The target is the lactose-specific IIa component of a PTS system from Peptoniphilaceae.

Target sequence: MDEIEKEYELAFNIIVLAGESRSLSNESMDATENFDFESSENLIKKAQEQFYECHKLHAELLTNEANGDKYDVNIIMVHAQDHLTLATMAIDNAKRLLKLYKKLKKMEGGK

Starting nanobody, numbered sequentially along its chain: QVQLQESGGGLVQAGGSLRLSCAASGNISRYDSMGWYRQAPGKEREFVAAIYPGGLTYYADSVKGRFTISRDNAKNTVYLQMNSLKPEDTAVYYCASLVRGYWGQGTQVTVSS

Every structure and every effect on binding described here comes from a computational model and its scoring of the interface, not from measurement.

What does Y52M do in the binder's CDR2? It sharply reduces predicted binding, so the starting design remains the template. The binder's Tyr52 lies against the target's Phe51, His55, His58 and Thr88 and hydrogen bonds to both histidines. Methionine has neither the ring nor the hydroxyl, and the mutant cannot be placed reliably on the target.

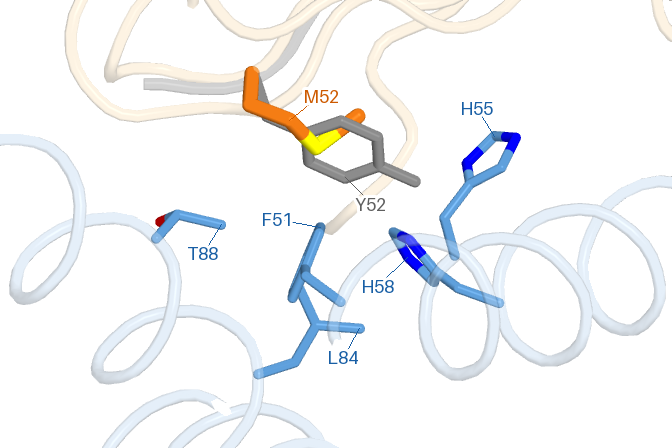
Y52M laid onto the earlier design's pose, with the old side chain gray, the new one orange and target residues Phe51, His55, His58, Leu84 and Thr88 blue. The close-ups each come from a single predicted structure, whose polar contacts are dashed; the text follows the consensus of the predictions, so the two can differ.

How does Y52N fare at the same position? This mutant is also far inferior by the score, with no dependable binding pose. Asparagine can form hydrogen bonds, but it is probably too short to reach the target's histidines or fill the space of the ring.

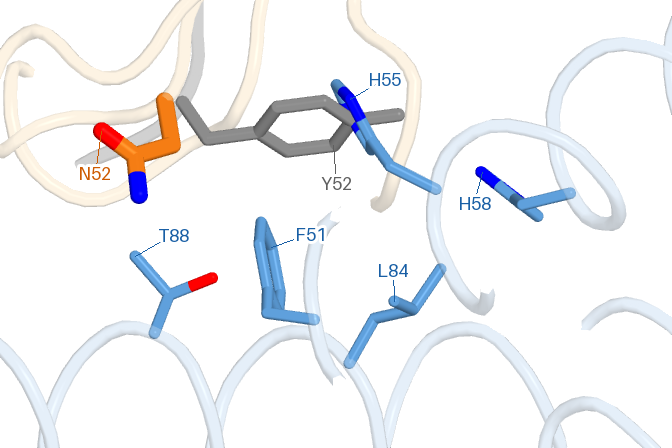
Y52N beside target residues Phe51, His55, His58, Leu84 and Thr88.

What follows from L56M/L98M, in CDR2 and CDR3? Predicted binding is improved, and this mutant becomes the template. Met56 keeps the leucine's contacts with the target's Gln48, Phe51 and Ile91 and adds Thr88. Met98 retains a backbone hydrogen bond to the target's His58 and contact with Leu62, and now also rests against His58 and Ala59. Elsewhere, the binder's Arg30 gains a salt bridge to the target's Asp92. Longer, flexible methionines may follow the helical surface more closely, though neither mutation can be credited alone.

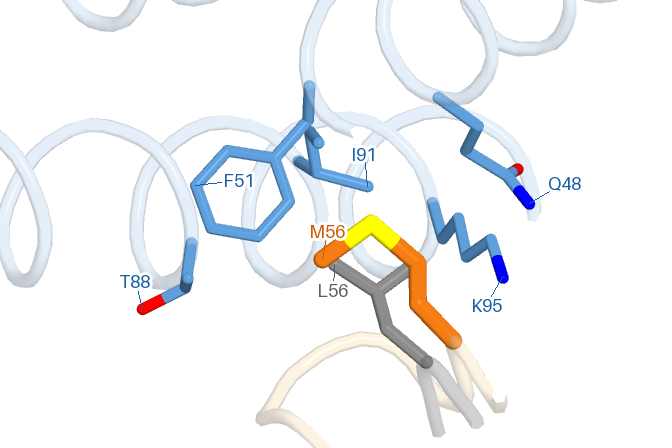
L56M among target residues Gln48, Phe51, Thr88, Ile91 and Lys95.

What happens when G54K/Y58E puts two charges into CDR2? Predicted binding is greatly reduced, and no convincing pose emerges. In the template, the backbone of Gly54 hydrogen bonds to the target's Lys95, while the binder's Tyr58 covers the target's Phe51, Tyr52 and His55 and bonds to the backbone of Gln48. A lysine might be repelled by Lys95, and glutamate seems a poor partner for that aromatic patch. Either could be responsible.

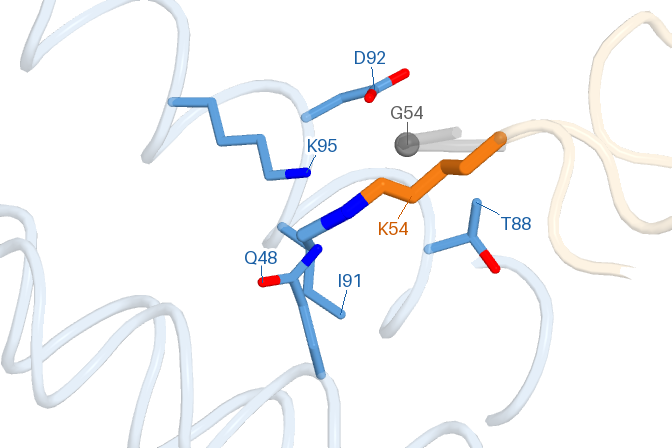
G54K with target residues Gln48, Thr88, Ile91, Asp92 and Lys95.

How does S33T/Y52Q compare with the template? By the score it is far inferior, and its position on the target is uncertain. Ser33 in CDR1 only grazes the target's His58, whereas the binder's Tyr52 is closely engaged. Losing the tyrosine is the likelier cause, given the earlier mutants, but the threonine may contribute.

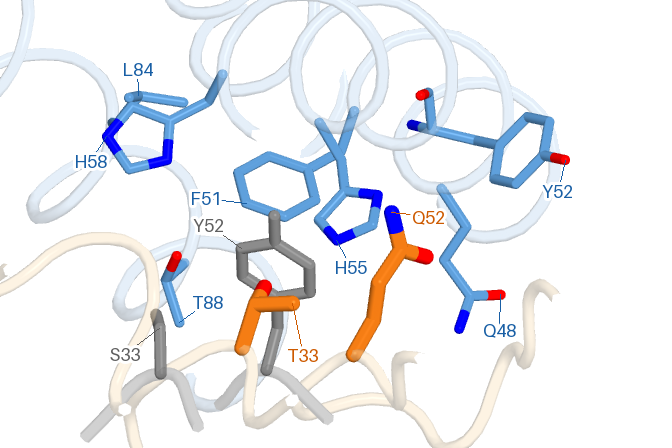
S33T/Y52Q with target residues including Phe51, His55, His58 and Thr88.

What is the effect of two smaller residues, P53G/V99S? The mutant is superior by the score, and both mutations enter the template. In CDR2, Pro53 rested on the target's Thr88, which Gly53 hardly reaches. In CDR3, both valine and serine make only faint contact around the target's His58 and Gln81. The new contacts appear in CDR1, where Tyr31 settles against the target's Met89 and Asp92 and hydrogen bonds to the latter. A more flexible CDR2 may let the neighboring loop move in.

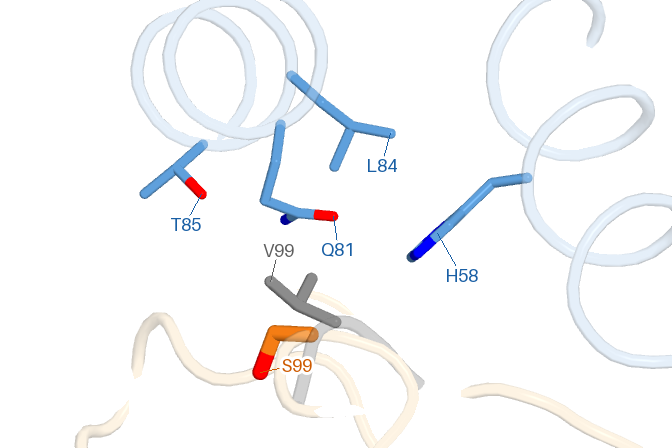
V99S near target residues His58, Gln81, Leu84 and Thr85.

What does M98P/S99L do to the CDR3 side of the interface? Predicted binding is reduced. Leu99 makes fuller contact with the target's His58 and Gln81 than serine did, but Pro98 keeps only the contact with Leu62. The backbone hydrogen bond to His58 disappears, plausibly because proline lacks an amide hydrogen and constrains the loop. The binder's framework Tyr37 also loses its hold on the target's Ala59 and Thr63.

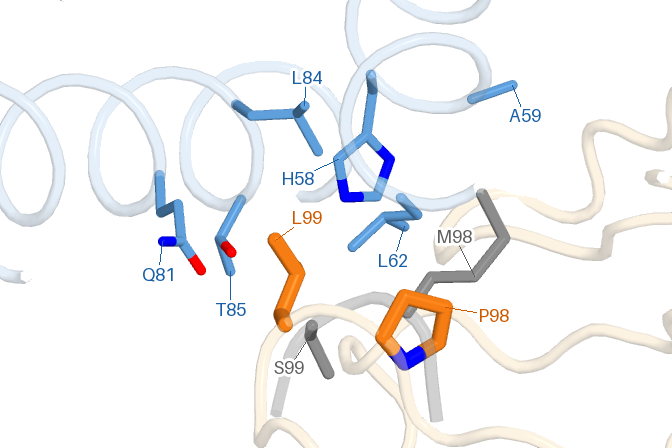
M98P/S99L with target residues including His58, Ala59, Leu62 and Gln81.

Where does S33Q/Y58T stand? It is far inferior to the template by the score and has no reliable pose. Threonine probably cannot span the target's Phe51, Tyr52 and His55 as the binder's Tyr58 does, and glutamine at position 33 might crowd the target's His58. The two effects cannot be separated here.

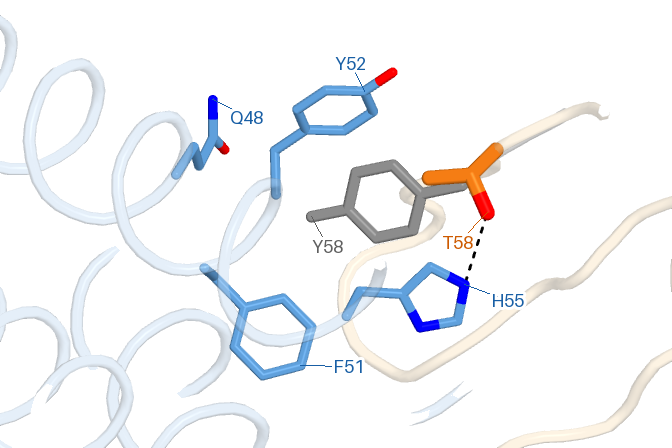
Y58T facing target residues Gln48, Phe51, Tyr52 and His55.

What comes of adding a ring to CDR2 with G54Y? The result is reduced predicted binding. Tyr54 gains contact with the target's Thr88, Met89 and Asp92 but gives up the glycine's backbone hydrogen bond to Lys95. The binder also loses the salt bridge from Arg30 to Asp92 and the contact of Tyr31 with Met89. The new ring appears to compete for surface that CDR1 already uses.

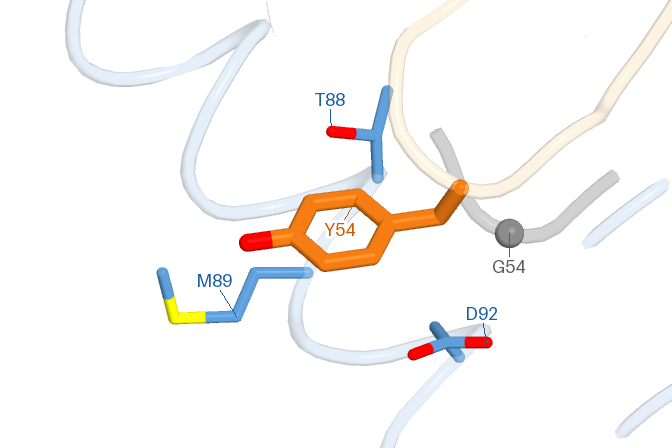
G54Y against target residues Thr88, Met89 and Asp92.

What if G53P restores the original proline? The mutant is inferior by the score, so Gly53 stays. Proline regains its contact with the target's Thr88, but the binder's Tyr31 comes away from the target's Met89 and Asp92. Because Ser99 is still present, this mutant isolates position 53 and supports the idea that glycine helps by letting CDR1 engage.

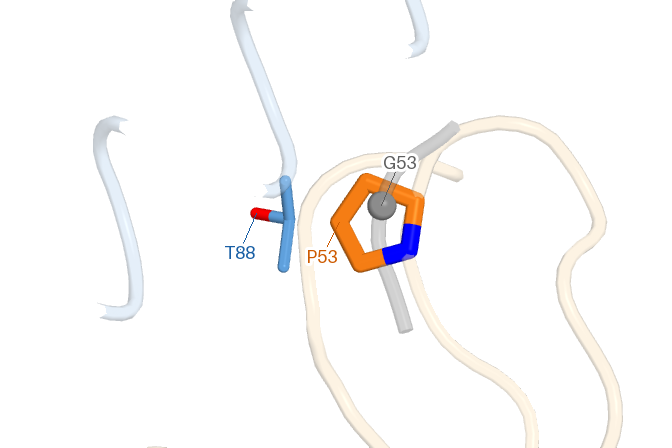
G53P next to target residue Thr88.

How do the larger side chains of M56F/Y58W perform? Predicted binding is severely reduced, with no trustworthy pose. The binder's Met56 and Tyr58 both lean on the target's Phe51, so enlarging them together may overcrowd that part of the helix.

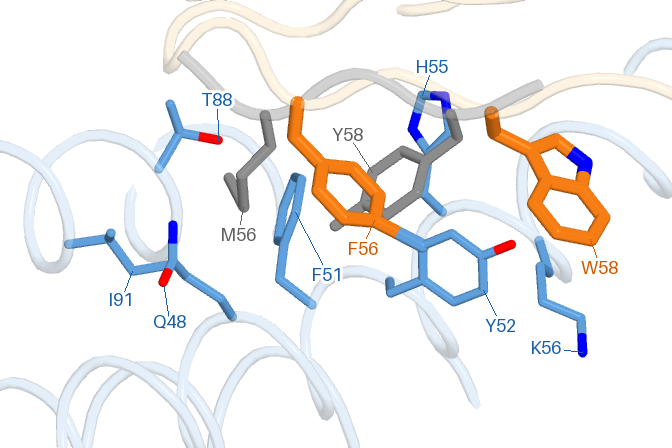
M56F/Y58W with target residues including Gln48, Phe51, Tyr52, His55 and Ile91.

And M56L/Y58N, at the same two positions? This pair, too, is far inferior by the score and cannot be placed with confidence. Leucine at position 56 supported a pose in the starting design, so suspicion falls mainly on Asn58, a small polar residue where a ring had covered the target's aromatic patch.

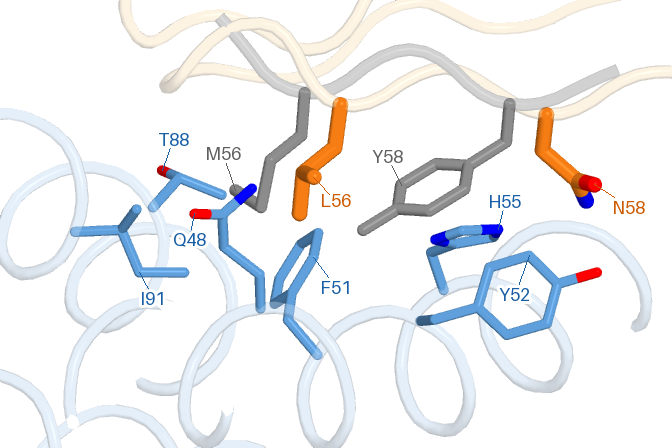
M56L/Y58N with target residues including Phe51, Tyr52, His55 and Ile91.

What does Y58I do on its own? It greatly reduces predicted binding. Isoleucine still touches the target's Phe51, Tyr52 and His55, yet the binder's Arg30 and Tyr31 lose their interactions with the target's Asp92. A branched side chain may seat the nanobody differently from a flat ring, with consequences across the interface.

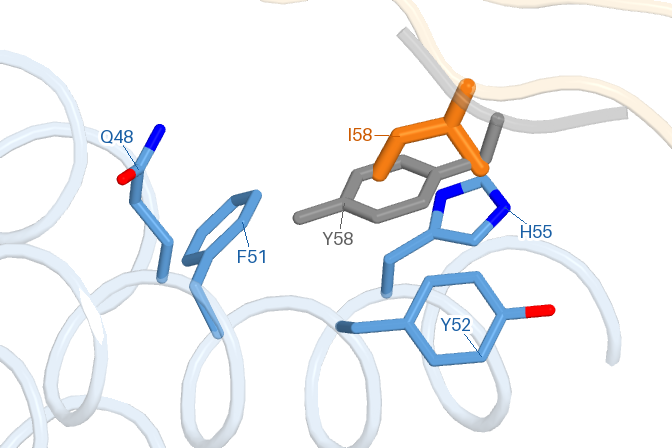
Y58I beside target residues Gln48, Phe51, Tyr52 and His55.

How does the polar mutation M56N turn out? By the score, it is inferior to the template. Asn56 hydrogen bonds to the target's Gln48 and Lys95 and stays against Gln48, but lacks methionine's contacts with Phe51, Thr88 and Ile91. Covering this largely nonpolar surface seems to be worth more than the added hydrogen bonds.

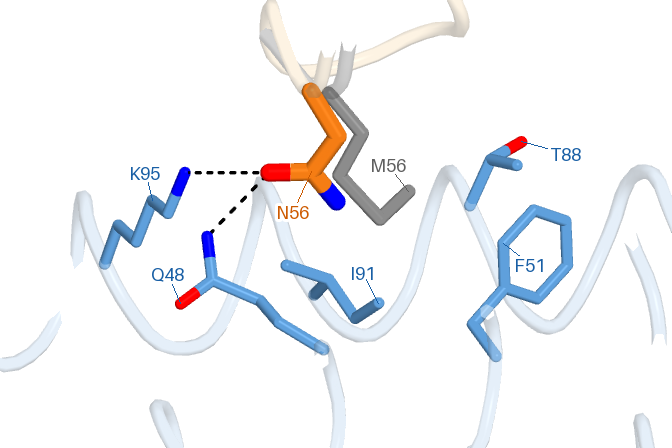
M56N among target residues Gln48, Phe51, Thr88, Ile91 and Lys95.

What results from Y58L/S97D, in CDR2 and CDR3? Predicted binding is much reduced. Leu58 touches the target's Tyr52, His55 and Lys56 but leaves Phe51. Ser97 only brushed the target's Leu62, and Asp97 finds no stable partner. The binder's Phe47, Gly54 and Met56 also lose their respective links to the target's His55, Lys95 and Thr88, suggesting a wider shift that either mutation could cause.

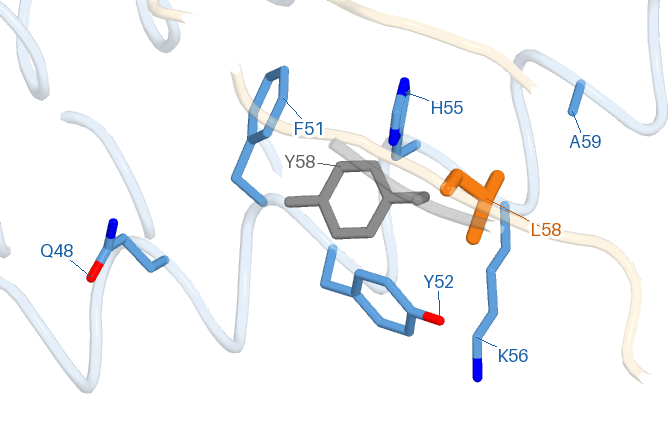
Y58L with target residues including Phe51, Tyr52, His55 and Lys56.

How does Y58W behave alone? It is inferior by the score, though less so than M56F/Y58W, which suggests that Phe56 added to that pair's loss. Tryptophan meets the same target residues as tyrosine, namely Phe51, Tyr52 and His55, so the contacts do not explain the decline. Keeping an aromatic face may be why it costs less than isoleucine.

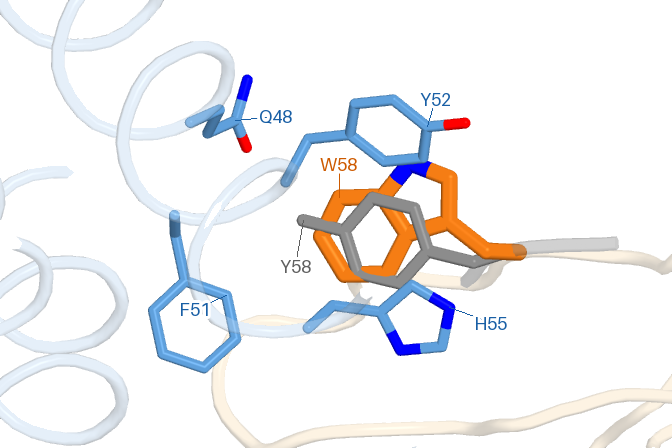
Y58W facing target residues Gln48, Phe51, Tyr52 and His55.

What happens when Y31F removes a hydroxyl from CDR1? Predicted binding is improved, and the mutation is kept. Phe31 lies against the target's Met89 and Asp92 as tyrosine did, without the hydrogen bond to Asp92. The contacts alone do not account for the gain, but perhaps that bond did not repay the cost of taking the hydroxyl out of water.

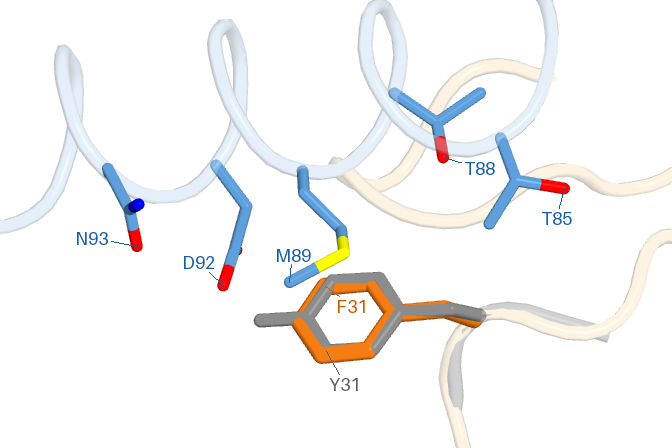
Y31F with target residues Thr85, Thr88, Met89, Asp92 and Asn93.

The best design overall carries Y31F/P53G/L56M/L98M/V99S. It is far superior to the starting nanobody by the score, and its interface is predicted with moderate confidence.

Final sequence: QVQLQESGGGLVQAGGSLRLSCAASGNISRFDSMGWYRQAPGKEREFVAAIYGGGMTYYADSVKGRFTISRDNAKNTVYLQMNSLKPEDTAVYYCASMSRGYWGQGTQVTVSS

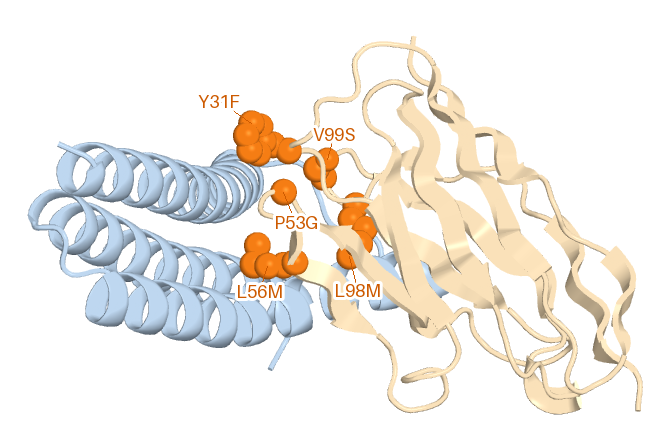
The whole final complex, with the target pale blue, the binder pale orange and the side chains that differ from the start as orange spheres.

Against this helical surface, the predictions favor a binder anchored by two CDR2 tyrosines. The binder's Tyr52 combines ring packing with hydrogen bonds to the target's His55 and His58, and its Tyr58 covers the target's Phe51, Tyr52 and His55. Every mutant replacing either tyrosine has reduced predicted binding. Flexible, nonpolar methionines are favored as a pair at binder positions 56 and 98, facing the target's Phe51 and Ile91 and its His58 and Leu62, respectively. The framework residues Tyr37, Glu44, Arg45, Phe47 and Trp103 line the target from His55 to Asn67, although no mutant tests them.

Around the target's Met89 and Asp92, the predictions favor phenylalanine at binder position 31, with Arg30 forming a salt bridge beside it and glycines at 53 and 54 apparently leaving both room to engage. Serine is accommodated at 99, but its own contribution is unknown. The changes they disfavor are proline at 53, a bulky ring at 54 and a short polar residue at 56, along with the pairs that put proline at 98 or new charges into CDR2. An extra contact or hydrogen bond is no assurance of better predicted binding, especially when it costs packing that is already in place.